# Mutating an antibody Fv against a YrzI family small protein

The target was a YrzI family small protein: MNAHTFFMTVRELRICQKNYFRNRDQESLKQSKHFEEMIDMEIKRVENEFRKRGLDLYSYKYKK

The starting Fv, numbered sequentially along each chain: VH: QVQLQQSGPELVRPGVSVKISCKGSGYTFTSYNMHWVKQSHAESLEWIGVIKPSDGKANYNQKFKDKATMTVDISSSTAYLELARLTSEDSAIYYCARSFMNYNSMSYWGQGTLVTVSS VL: DIVMTQTPKFLLVSAGDKVTITCKASQSIDEELTWYQQKPGQSPKLLIYYTLFRLAGVPDRFTGSGYGTDFTFTISTVQAEDLAVYFCQQNRNLPLTFGGGTKVEIK

Modelled complex:
Amino acid sequence: MNAHTFFMTVRELRICQKNYFRNRDQESLKQSKHFEEMIDMEIKRVENEFRKRGLDLYSYKYKK
Amino acid sequence: QVQLQQSGPELVRPGVSVKISCKGSGYTFTSYNMHWVKQSHAESLEWIGVIKPSDGKANYNQKFKDKATMTVDISSSTAYLELARLTSEDSAIYYCARSFMNYNSMSYWGQGTLVTVSS
Amino acid sequence: DIVMTQTPKFLLVSAGDKVTITCKASQSIDEELTWYQQKPGQSPKLLIYYTLFRLAGVPDRFTGSGYGTDFTFTISTVQAEDLAVYFCQQNRNLPLTFGGGTKVEIK
């Protein structure tokens, strides 16, 4: 997932969550959970890429 | 759970009016916009308009402005489409469709109402 | 009105093939494009909204991309149950307008 797509997915997750709190509808809840799963999978993919390269999250954070 | 149940098929003569109903259930009727869509054949979808059930405000496709009237009855959670002065060109399947959240995308559709205008 | 030009009009493919459908808008609609599937005898079903977001429960073989005027819908590995007419729809400006549809048939 590229950075633009990740931002748009997180933004859409927040929209779905806010809509659920306003309307209490199952559609928004299901869509929120779908995006939560997508984000969790992308986080795992990125963490695995760091492990393959011998990097941790803090090493990446402190690189120039 | 979310269902849009439309009224049954209509066989009518030219010049008559018809009123199609669409009953929403399984959700808060006033929280979502209701669209109406005409399907003249398998590869022809046309947007008729959208109505906001909470206040009855509607936006019509200009093509249908003098043909279609959309209304709602909040107490029965029912949307209506009235088609006036029917001609053979009005023969089609008419769908109600509920918006996906605040988008103009349509996530739930009724089963469709076949309107046949024959002389 | 924004004219949506959808191509091709017809595809005959084998199970396992990649399907690609294109929609072009007559003016920019940014990312406000929706894809529907209509199987024989059924109402349309929302697959993808805002160009790229699959609705929950839609298989990941269905993807969308594009921006502005040029949009693409892809089925990565078509299956027999994907026999349908597919429509794009712009939701940027009223009136909402649909593409002319693409009939996908499986050999």

Every structure and every verdict on binding here came from a computed prediction of the interface, not from a measurement.

## 1. Heavy N102G + heavy Y103I + light Y50L

Heavy Asn102 grazed target Asn19, heavy Tyr103 lay against target Glu12 and hydrogen-bonded to it, and light Tyr50 rested on target Met8. The predicted effect of replacing all three was strongly negative, leaving the starting design as the running best. The candidate had no reliable pose. Isoleucine cannot replace the tyrosine's hydrogen bond, and glycine may have loosened CDR-H3, but no single cause was isolated.

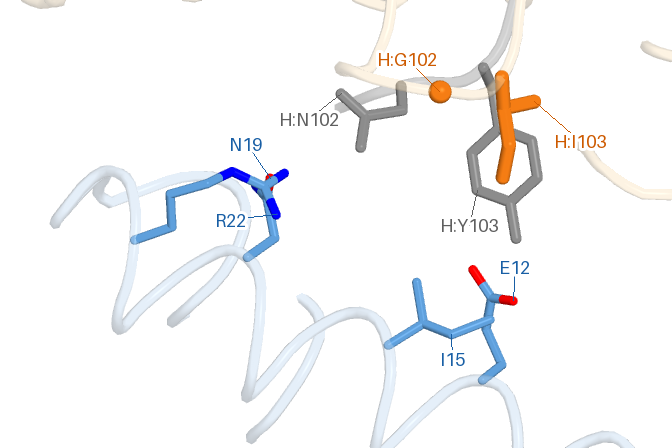
Heavy Y103I + N102G laid onto the earlier pose near target Glu12, Ile15, Asn19 and Arg22, with old side chains gray, new ones orange and target residues blue. Here and below, any dashes link polar atoms that lie close in one sampled model; the discussion ignores those that don't recur across predictions.

## 2. Heavy S107N + light Y49F

Heavy Ser107 hydrogen-bonded to target Glu27, while light Tyr49, a framework residue, met target Glu12 through both packing and a hydrogen bond. This candidate was expected to be a far weaker binder and was dropped. It could not be placed with confidence. Phenylalanine lacks the hydroxyl and asparagine is larger than serine, so bonding to either glutamate may have suffered.

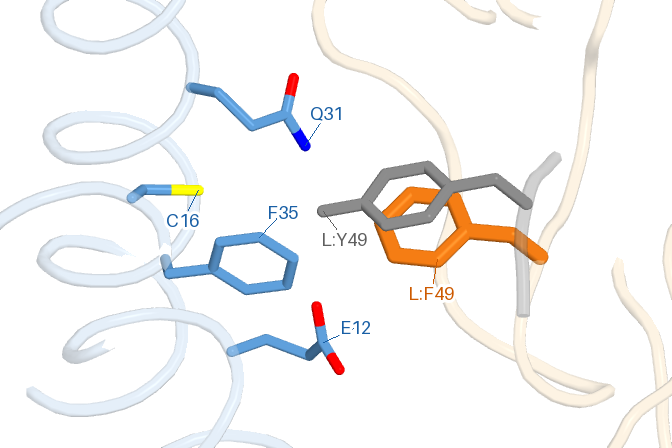
Light Y49F with target Glu12, Cys16, Gln31 and Phe35.

## 3. Light Y49R

Light Tyr49, the partner of target Glu12, was now changed alone. The mutation was expected to reduce affinity and was not kept. Arginine could in principle pair with glutamate, yet no convincing complex emerged. The site probably depended on the shape of the ring and the placement of its hydroxyl more than on opposite charge.

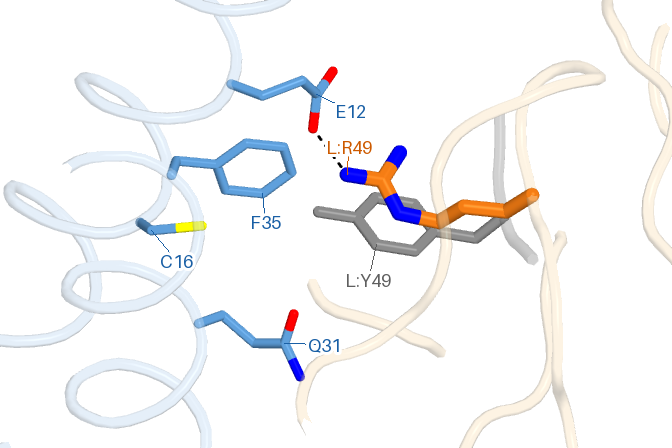
Light Y49R beside target Glu12, Cys16, Gln31 and Phe35.

## 4. Heavy R98A + light L55I

Heavy Arg98 formed a salt bridge with target Glu27, and light Leu55 only brushed target Gln31. The modelled interface deteriorated sharply, and the running best stood. No dependable contacts could be read. Losing the positive charge was a plausible cost, though the altered branching at light position 55 may also have mattered.

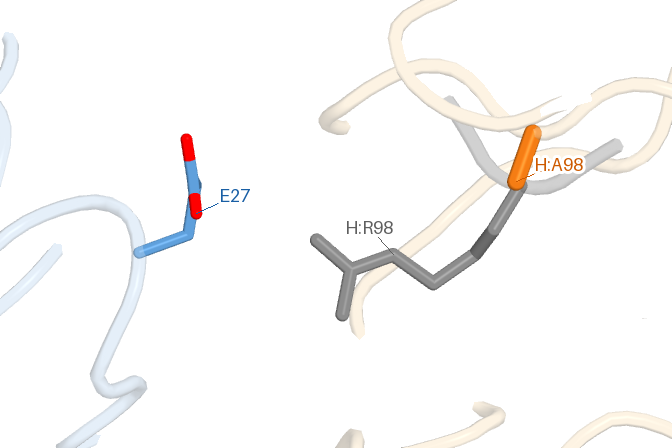
Heavy R98A with target Glu27.

## 5. Light L55T

Threonine replaced light Leu55, which had only a marginal contact with target Gln31. The predicted effect was negative, so leucine stayed. The pose became uncertain, which so small a contact did not explain. Leucine may have supported CDR-L2 in a way that a smaller, polar side chain could not.

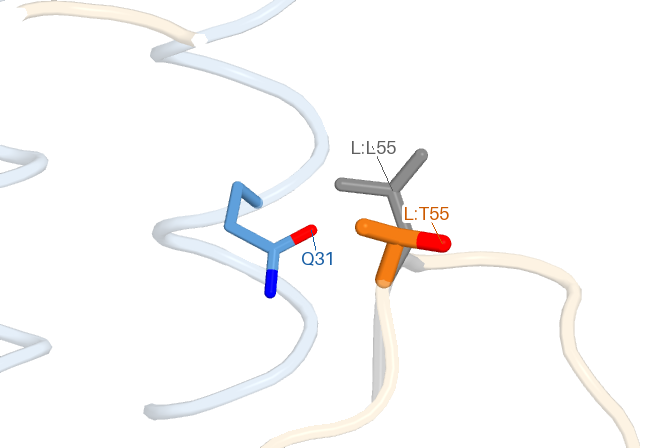
Light L55T with target Gln31.

## 6. Heavy R98P

Proline took the place of heavy Arg98, the salt-bridge partner of target Glu27. The candidate was expected to be a weaker binder and was set aside.

Pro98 made no stable contact with the target, and heavy Ser107 also lost its hydrogen bond to target Glu27. New hydrogen bonds joined heavy Tyr108 to target Glu27 and heavy Tyr32 to target Asn23. These neutral bonds apparently did not make up for the charged pair, and proline may also have strained the base of CDR-H3.

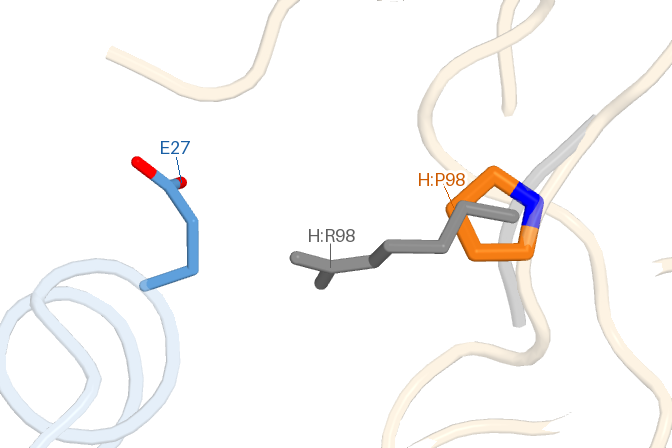
Heavy R98P beside target Glu27.

## 7. Light L55F

Light Leu55, just within reach of target Gln31, became phenylalanine. This was expected to reduce affinity greatly, and the running best was unchanged. No trustworthy pose was found. Since both a smaller polar residue and a larger aromatic one had fared poorly, the position probably needed leucine's particular fit within the antibody.

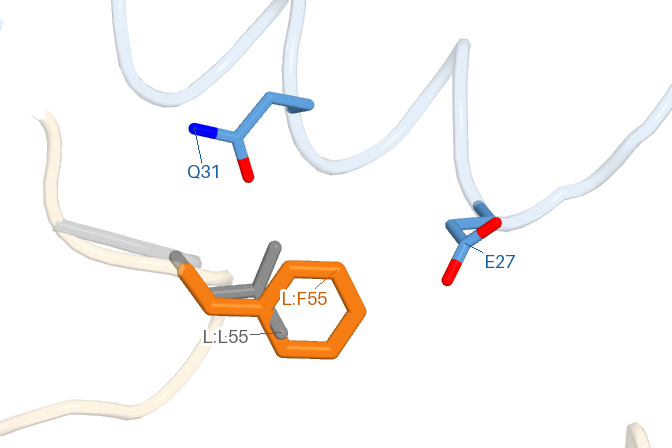
Light L55F laid onto the earlier pose, with target Glu27 and Gln31.

## 8. Heavy Y32G + heavy F100Y + light A56D

Heavy Tyr32 hydrogen-bonded to target Asp25, and heavy Phe100 lay across target Glu27 and Gln31. Light Ala56 nestled against target Lys30, Gln31 and His34, with a backbone hydrogen bond to Gln31. Together the mutations had a strongly negative predicted effect and were discarded.

The binding mode was unresolved. Glycine removed a hydrogen-bonding ring, while the other mutations put a hydroxyl and a charge where nonpolar side chains had packed. Any of these could have been costly.

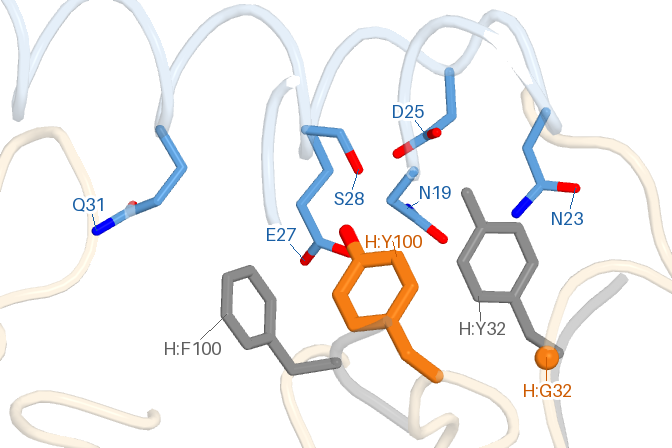
Heavy F100Y + Y32G laid onto the earlier pose, with target Asn19, Asn23, Asp25, Glu27, Ser28 and Gln31.

## 9. Heavy N102L + light R54L

Heavy Asn102 skimmed target Asn19, and light Arg54 made backbone hydrogen bonds to target Gln31 and His34. With leucine at both sites, the modelled interface deteriorated severely, and neither change was retained. The candidate lacked a credible pose. The old contacts offered little explanation, because backbone bonds need no particular side chain, though a change in loop shape was possible.

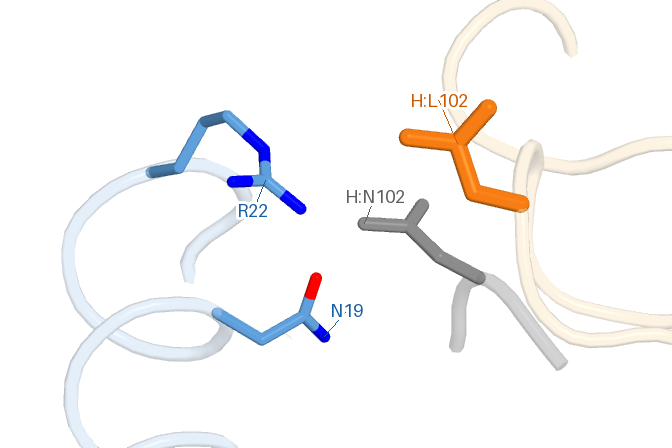
Heavy N102L laid onto the earlier pose, with target Asn19 and Arg22.

## 10. Heavy T28R + heavy Y32G

Heavy Thr28 had no lasting contact with the target, whereas heavy Tyr32 hydrogen-bonded to target Asp25. A much weaker binder was expected, so the starting design remained the running best. Its replacement could not be positioned reliably. Both candidates carrying Y32G had now done badly, suggesting that the tyrosine mattered, although it was never mutated alone.

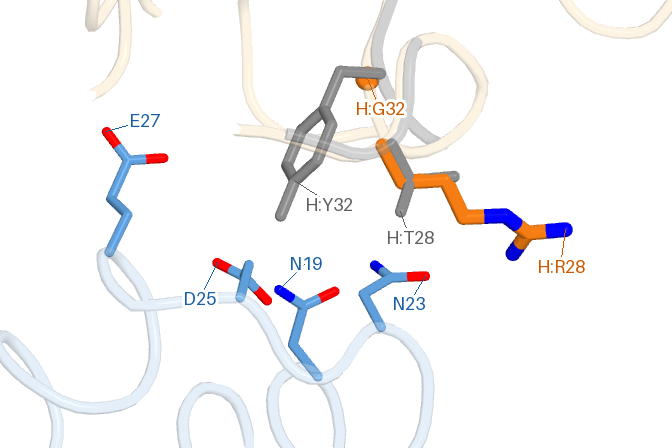
Heavy Y32G + T28R laid onto the earlier pose, with target Asn19, Asn23, Asp25 and Glu27.

## 11. Heavy R98N + heavy F100L

Both original residues engaged target Glu27: heavy Arg98 through its salt bridge, and heavy Phe100 through packing that extended to target Gln31. The predicted effect was large and negative, and the pair was rejected. No clear pose remained. Removing the charge and the broad ring together probably left this glutamate poorly held, though their shares could not be separated.

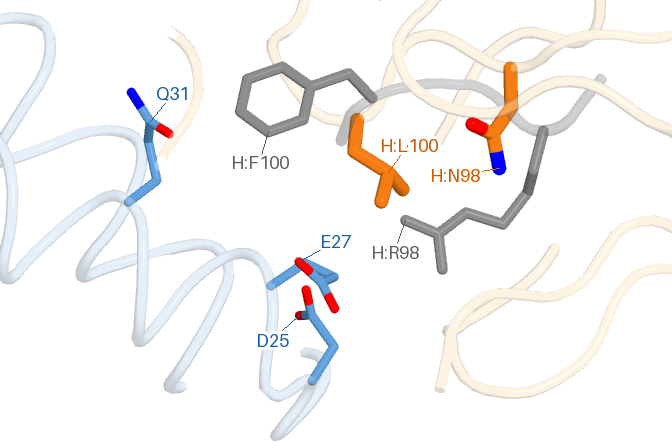
Heavy F100L + R98N with target Asp25, Glu27 and Gln31.

## 12. Heavy R98K

Lysine was substituted for heavy Arg98, which paired with target Glu27. The mutation was expected to enhance affinity, and this candidate became the running best.

Lys98 kept the salt bridge, while heavy Tyr32 gained a hydrogen bond to target Asn19 and packing against target Asn23. Unlike alanine, proline and asparagine, lysine preserved the positive charge. Its smaller end group may also have let neighbouring CDR-H1 settle more closely onto the target.

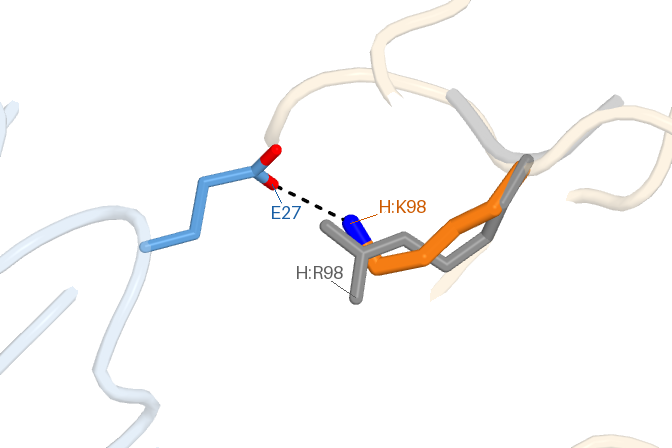
Heavy R98K with target Glu27.

## 13. Light L52M

In the new running best, light Leu52 had no consistent contact with the target. The predicted effect of methionine there was about neutral, and the mutation was not carried forward. Met52 reached target Met8, but light Tyr50 lost its contact with that residue, and light Phe53 no longer packed against target Thr9. The flexible side chain seemed to redistribute packing with no net benefit.

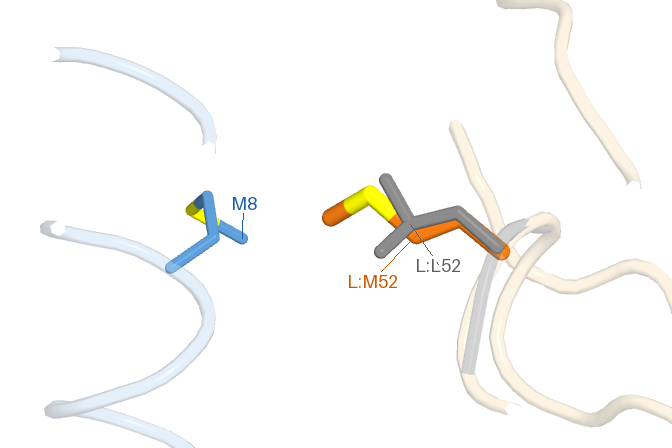
Light L52M with target Met8.

## 14. Light F53I

Light Phe53 sat among target Met8, Thr9, Glu12 and Phe35. Changing it to isoleucine was expected to reduce affinity drastically, so phenylalanine stayed. No well-defined complex was predicted. Hydrophobicity alone appeared insufficient: a short, branched side chain probably could not span this patch or meet target Phe35 as a flat aromatic ring did.

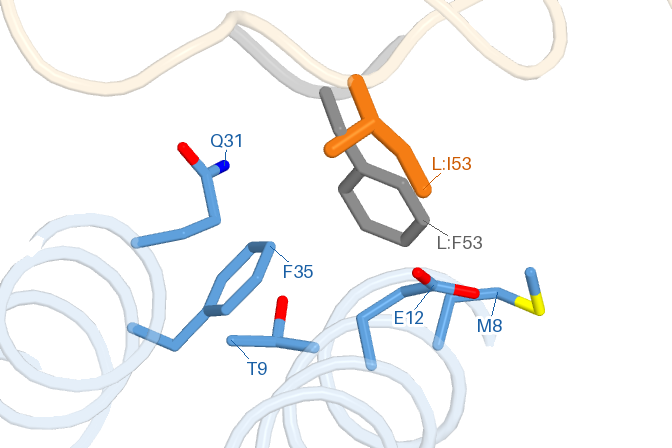
Light F53I with target Met8, Thr9, Glu12, Gln31 and Phe35.

## 15. Heavy S31T + light E31L

Heavy Ser31 hydrogen-bonded to target Asn23, and light Glu31 made no persistent target contact. The modelled interface improved, and both mutations joined heavy R98K in the running best.

Heavy Thr31 packed against target Asn23 in place of the hydrogen bond, and light Leu31 lightly touched target Met8. Elsewhere, heavy Met101 gained packing with target Ile15, and light Leu52 with target Met8. Packing was lost between heavy Tyr32 and target Asn23, and between light Phe53 and target Thr9. Better cover of the target's nonpolar side chains may have helped, but neither mutation could be credited alone.

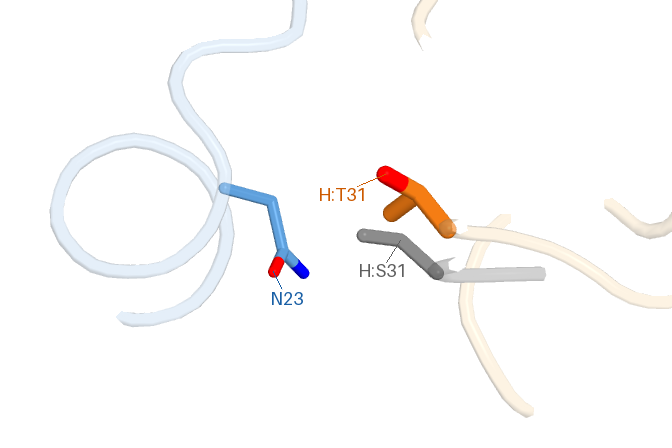
Heavy S31T with target Asn23.

## 16. Light L52M + light N91G + light R92K

Light Leu52 now rested against target Met8, while light Asn91 and Arg92 in CDR-L3 had no regular contact with the target. The predicted effect was positive, and all three mutations entered the running best.

Met52 kept the contact with target Met8, and Gly91 and Lys92 did not engage the target, so the contacts did not explain the gain. L52M alone had been neutral in an earlier background. The new context or an indirect effect of CDR-L3 may have made the difference.

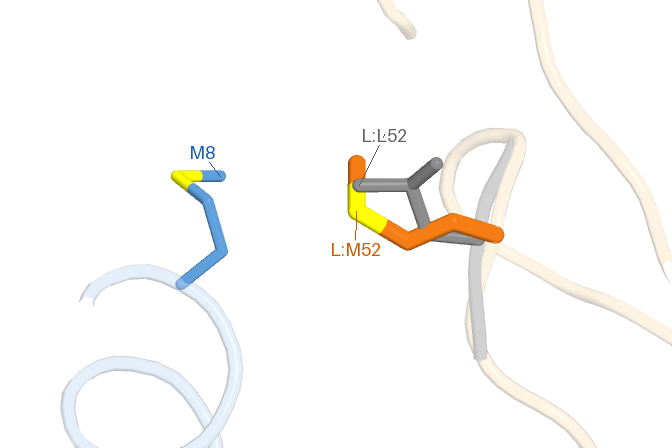
Light L52M beside target Met8.

## The resulting design

Candidate 16 was the best overall, carrying heavy S31T + R98K and light E31L + L52M + N91G + R92K. Its interface was confidently modelled, and it was expected to be a far stronger binder than the starting Fv.

Final sequence: VH: QVQLQQSGPELVRPGVSVKISCKGSGYTFTTYNMHWVKQSHAESLEWIGVIKPSDGKANYNQKFKDKATMTVDISSSTAYLELARLTSEDSAIYYCAKSFMNYNSMSYWGQGTLVTVSS VL: DIVMTQTPKFLLVSAGDKVTITCKASQSIDLELTWYQQKPGQSPKLLIYYTMFRLAGVPDRFTGSGYGTDFTFTISTVQAEDLAVYFCQQGKNLPLTFGGGTKVEIK

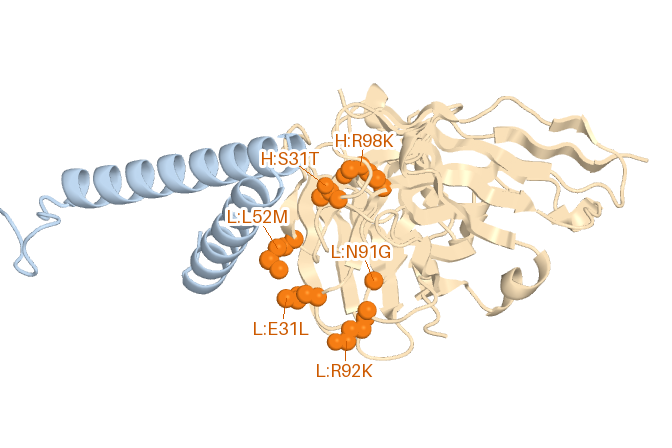
The whole final complex, with the target pale blue, the binder pale orange and side chains that differ from the start as orange spheres.

## What the target wanted

The predictions favored well-placed partners for two target glutamates. Glu27 took a positive charge at heavy position 98, preferably lysine, along with a hydrogen bond from heavy Ser107 and the rings of heavy Phe100 and Tyr108. Glu12 took packing and hydrogen bonds from heavy Tyr103 and light Tyr49.

Around these, the favored design placed aromatic light Phe53 against target Met8, Glu12 and Phe35, nonpolar light Met52 on target Met8, and heavy Met101 across target Ile15, Cys16 and Asn19. Heavy Thr31 and Tyr32 covered the polar patch of target Asn19, Asn23 and Asp25. Light Arg54 and the small Ala56 held target Gln31 through backbone hydrogen bonds.

Single mutations argued against proline at heavy 98, arginine at light 49, isoleucine at light 53, and threonine or phenylalanine at light 55, despite that position's slight contact. Combined mutations suggested, less directly, that the other interface rings and hydroxyls were best kept too. Overall, the predictions favored preserving the charged and aromatic core while adjusting the residues around it.